Editing an antibody Fv against a Bradyrhizobium DUF6894 protein

The starting design is an antibody Fv that straddles two surfaces of a DUF6894 domain-containing protein from Bradyrhizobium sp. Its heavy chain (HC) faces an acidic loop, while its light chain (LC) lies along a helix. All structures and binding effects here are computed, not measured.

Target: MPRYFFNVYHDRALIDDEGEELPDKHTAWKEATMTTGQMLQSMDGSFLPGTEWRLEVTDEFANPLYVIHVIAEKPR

Starting design: VH: EVQLQESGPGLVKPSETLSLTCTVSGFSVSSYLMSWVRQPPGKGLEWLGVMKRSGETEYNSVFKSRLTISKDNSKNQVSLKLSSVTAADTAVYYCARVRSNRRAIDYWGQGTLVTVSS VL: DIVLTQSPDSLAVSLGERATINCRASESLLKNYLIYLHWFQQKPGQPPKLLIYRTSNRESGIPDRFSGSGSRTDFTLTISSLQAEDVAVYYCHQSRSTPWTFGGGTKVEIK

Numbering is sequential along each chain, and residues without an HC or LC label are the target's. HC S31 and HC Y32 hydrogen-bond to E21, HC R53 pairs with E18, and HC R102 bridges E20 and E31. LC Y33 rests against L14, M39 and M43, LC L34 covers T35 and M39, and LC R54 engages E31, T35 and Q38. Each design is compared with the template, the best one so far.

The first design combines LC N32->D and LC I35->L in CDR-L1, and ranks better. The aspartate turns a hydrogen bond with R12 into a salt bridge and stays against L14, while LC position 35 only grazes S42 either way. Charge pairing is a plausible reason, though the edits are not separated. Both enter the template.

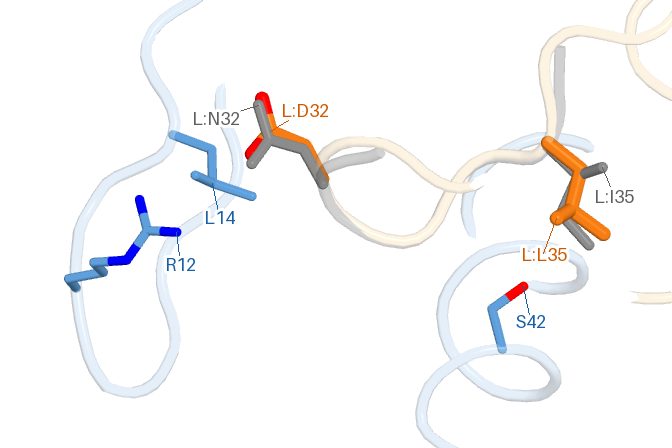
LC N32->D and LC I35->L near R12, L14 and S42, with old side chains gray, new ones orange and target residues blue. The close-ups each come from a single predicted structure, whose polar contacts are dashed; a bond that most other predictions lack is treated as absent in the text.

With HC N101->D and LC R54->Y, the Fv is predicted to bind far more weakly. In CDR-H3, a hydrogen bond to D16 gives way to a negative charge beside D16 and E20. In CDR-L2, tyrosine keeps the backbone bond to Q38 but loses the E31 salt bridge and T35 hydrogen bond. Both changes look ill suited to an acidic surface.

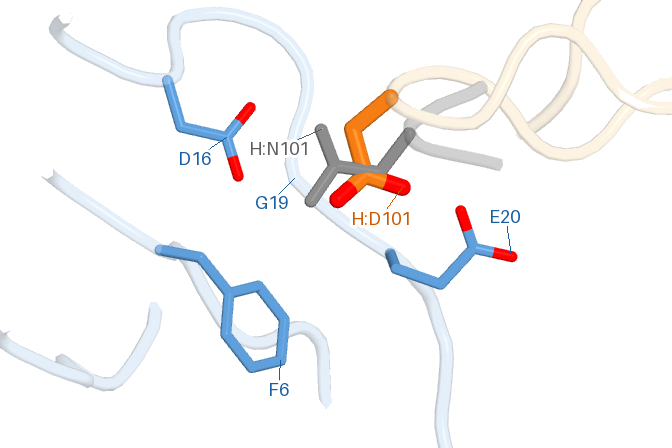
HC N101->D with target F6, D16, G19 and E20.

LC L34->V, on its own, ranks far worse. Leucine touches both T35 and M39, whereas valine reaches only M39. The shorter, beta-branched side chain probably cannot fill this space against the helix.

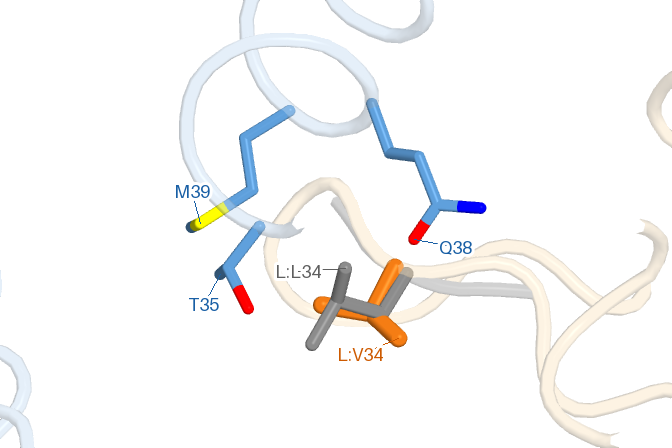
LC L34->V with target T35, Q38 and M39.

Pairing HC S31->Y with HC R102->K is expected to hurt. In CDR-H1, tyrosine keeps the backbone bond to R3 but gives up serine's hydrogen bond to E21. Lysine preserves the salt bridges to E20 and E31, although LC R54 loses its own to E31. Either polar loss could matter.

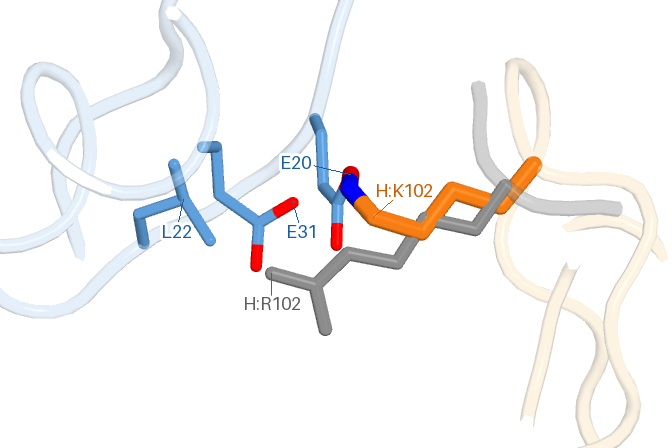
HC R102->K with target E20, L22 and E31.

After HC R102->G and LC L34->F, the modelled interface deteriorates sharply. Glycine abandons E20 and E31, and HC R53 loses its salt bridge to E18. Phenylalanine still covers T35 and M39, so the visible damage is mostly electrostatic, though a looser loop or the bulkier ring may contribute.

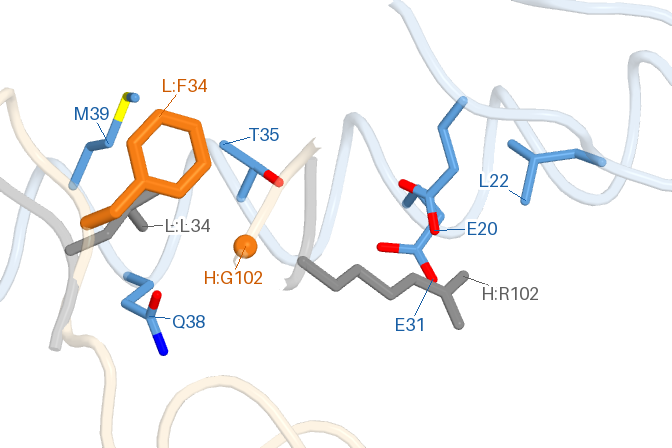
LC L34->F and HC R102->G with target E20, E31, T35 and M39.

The design carrying LC L30->F and LC S56->E underperforms in silico. Phenylalanine settles onto S42, which leucine only brushes, but glutamate forfeits serine's hydrogen bond to Q38. Neighbouring LC contacts with E31, M34 and T35 also go, apparently outweighing new ones made by LC Y33.

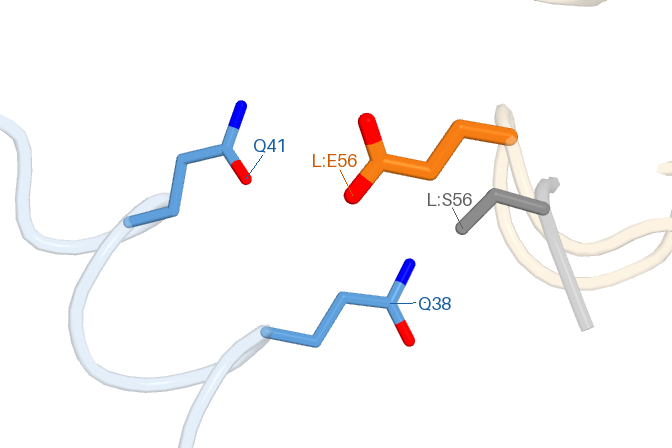
LC S56->E with target Q38 and Q41.

With HC L33->H in CDR-H1, the Fv is predicted to bind more tightly. Leucine scarcely meets E18, whereas histidine lies against it and makes a hydrogen bond, presumably a better match for a carboxylate. HC N101 also bonds to E18, while HC R53 loses its salt bridge there. The histidine joins the template.

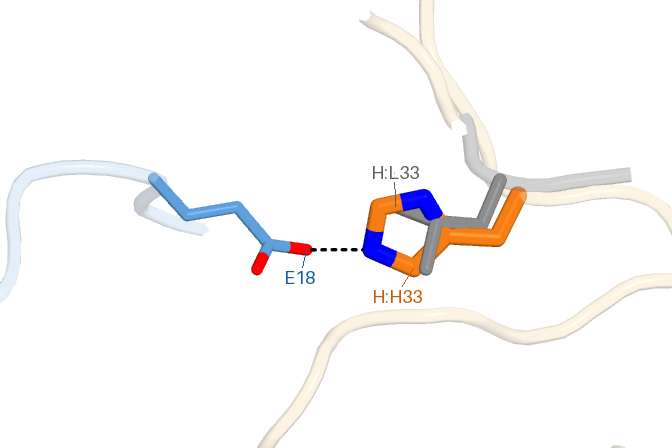
HC L33->H with target E18.

Next come HC R103->K and LC D32->P, which together rank worse. In this template HC R103 bridges E20 and E31, yet lysine finds no lasting contact despite its equal charge. Proline keeps L14 but cannot pair with R12, and HC H33 lets go of E18. The cost may be spread over both chains.

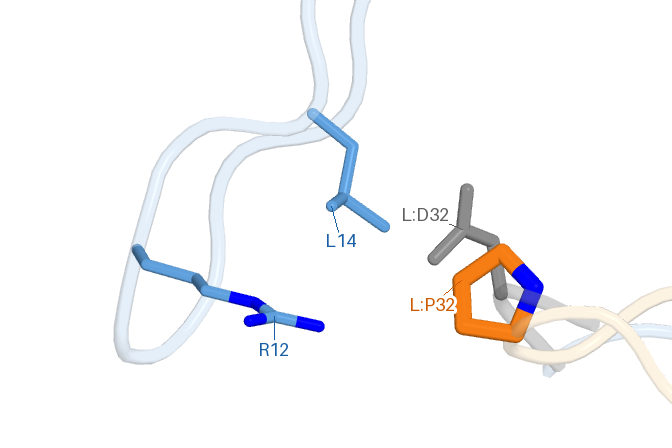
LC D32->P with target R12 and L14.

HC R102->N alone leaves the ranking essentially unchanged. By now the arginine only hydrogen-bonds to the backbone of F6, and asparagine instead bonds to E20 through its own backbone. E18 passes from HC H33 to HC R53. The exchanges seem to cancel, and the template keeps arginine.

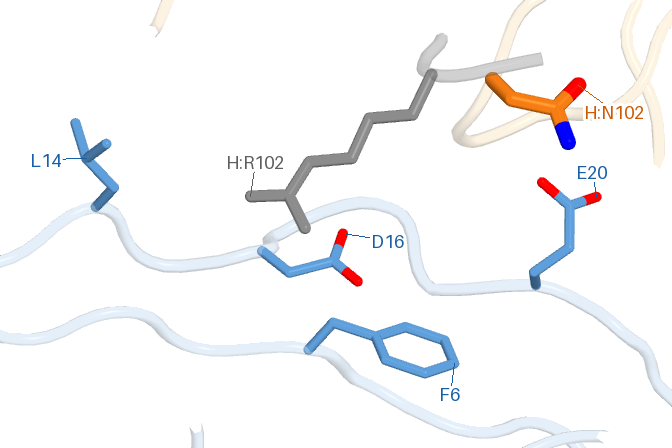
HC R102->N with target F6, L14, D16 and E20.

Combining HC R102->M with LC Y33->I is expected to hurt. Methionine trades the F6 bond for contacts with E20 and E31. Isoleucine keeps M39 but exchanges L14 and M43 for V8 and W53, while HC Y32 leaves E21. The new packing apparently fails to replace the old.

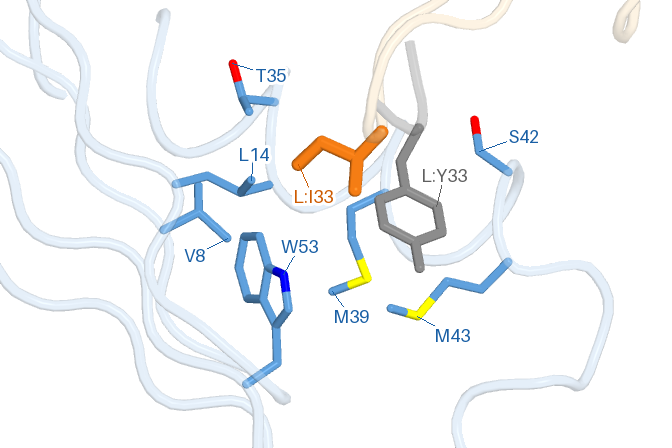
LC Y33->I with target V8, L14, M39, M43 and W53.

HC N101->L with LC Y33->G underperforms in silico. Leucine leaves E18 to lie against F6 and E31. Glycine retains the backbone bond to S42 but none of the ring's packing against L14, M39, S42 and M43. Uncovering that largely hydrophobic patch is a likely cost, which could mask whatever the leucine does.

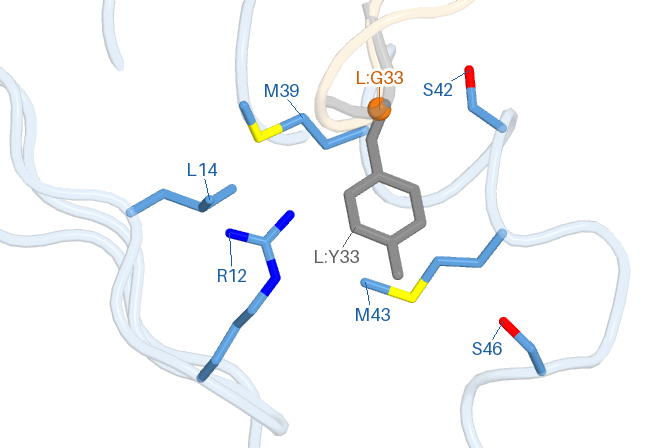
LC Y33->G with target L14, M39, S42 and M43.

HC H33->L and LC D32->N restore two starting residues, and the modelled interface deteriorates. Histidine's hydrogen bond to E18 and aspartate's salt bridge to R12 both disappear, consistent with these polar pairings being useful in this template.

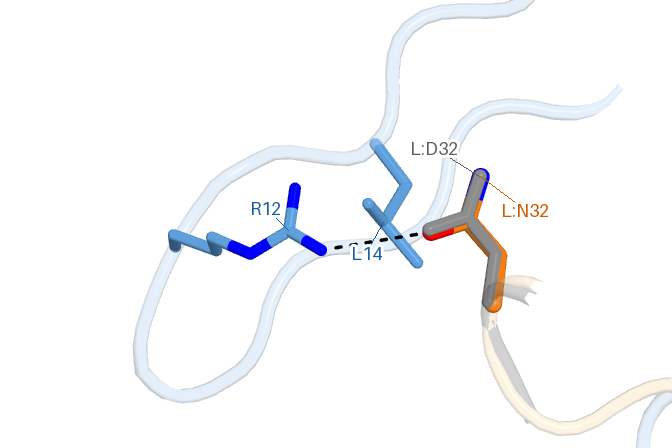
LC D32->N with target R12 and L14.

A design with HC Y32->V and LC S56->F is predicted to bind more weakly. Valine loses tyrosine's packing and hydrogen bond with E21, and phenylalanine leans on Q38 where serine bonds to it. Each edit removes a hydroxyl from a polar partner, which may explain the result.

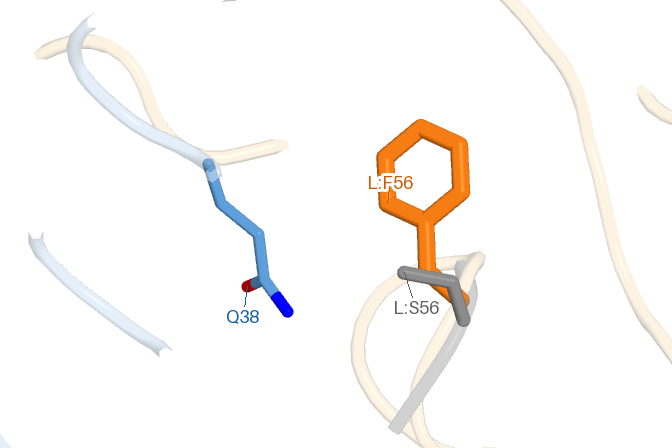
LC S56->F with target Q38.

With HC N101->F and HC R102->N, the design outperforms the template in silico. Phenylalanine leaves E18 to nestle among F6, D16, E20 and T35, its backbone bonding to G19 and E20. Asparagine swaps the F6 backbone bond for hydrogen bonds to E20 and E31. Since HC R102->N alone is neutral, the gain probably comes from the ring, perhaps with asparagine's help. Both edits are kept.

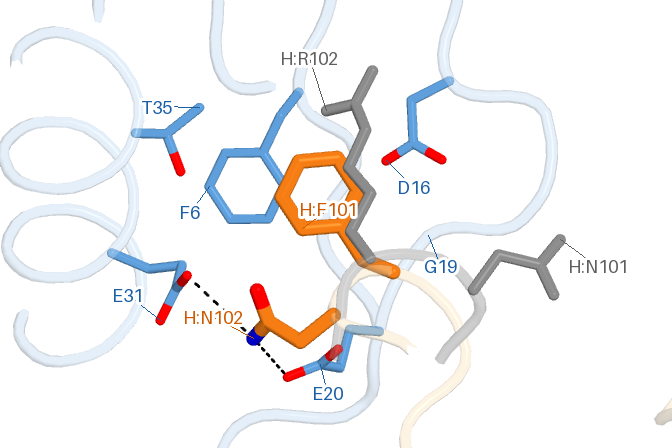
HC N101->F and HC R102->N, the old binder overlaid on the new pose, with target F6, D16, G19, E20, E31 and T35.

HC S31->I together with LC Y33->N ranks worse. Isoleucine still touches E21 but cannot replace serine's hydrogen bond. Asparagine holds M39 and the backbone bond to S42 while losing L14 and M43, and seems too small and polar for this patch.

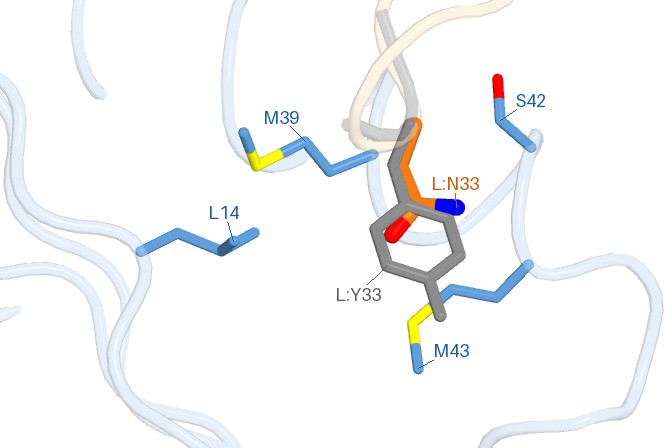
LC Y33->N with target L14, M39, S42 and M43.

The best design overall carries HC L33->H, HC N101->F, HC R102->N, LC N32->D and LC I35->L. It ranks far better than the start, and its interface is predicted with confidence.

Final design: VH: EVQLQESGPGLVKPSETLSLTCTVSGFSVSSYHMSWVRQPPGKGLEWLGVMKRSGETEYNSVFKSRLTISKDNSKNQVSLKLSSVTAADTAVYYCARVRSFNRAIDYWGQGTLVTVSS VL: DIVLTQSPDSLAVSLGERATINCRASESLLKDYLLYLHWFQQKPGQPPKLLIYRTSNRESGIPDRFSGSGSRTDFTLTISSLQAEDVAVYYCHQSRSTPWTFGGGTKVEIK

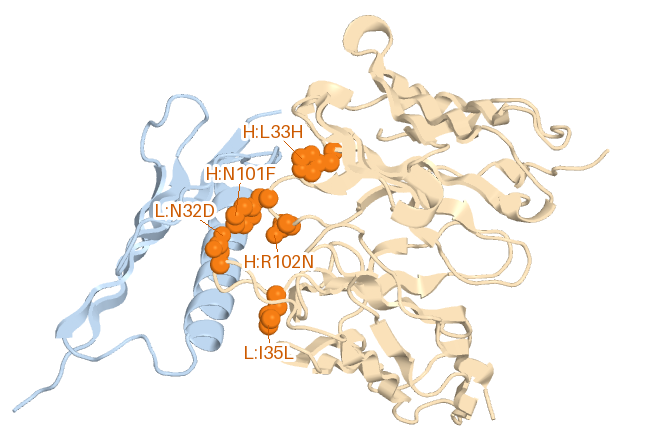
The final complex, target pale blue and binder pale orange, with side chains that differ from the start as orange spheres.

The predictions favor a binder that combines polar partners for the target's acids with well-fitted hydrophobic packing. At the acidic loop, that means an aromatic HC F101 reaching F6 and T35, a hydrogen-bonding HC N102 beside E20 and E31, HC S31 and HC Y32 at E21, and a positive HC R53 at E18. Along the helix, they favor a large ring at LC Y33 over L14, M39 and M43, leucine's reach at LC L34, and a positive LC R54 facing E31. HC H33 and LC D32 belong to improved designs, but their bonds to E18 and R12 are absent from the final model, so those pairings are less certain.

The clearest thing to avoid is shortening LC L34 to valine. Paired edits also argue, less directly, against placing negative charge beside D16 and E20, stripping the ring from LC Y33, replacing the small polar LC S56, and removing side chains that bond to E20, E21 or E31.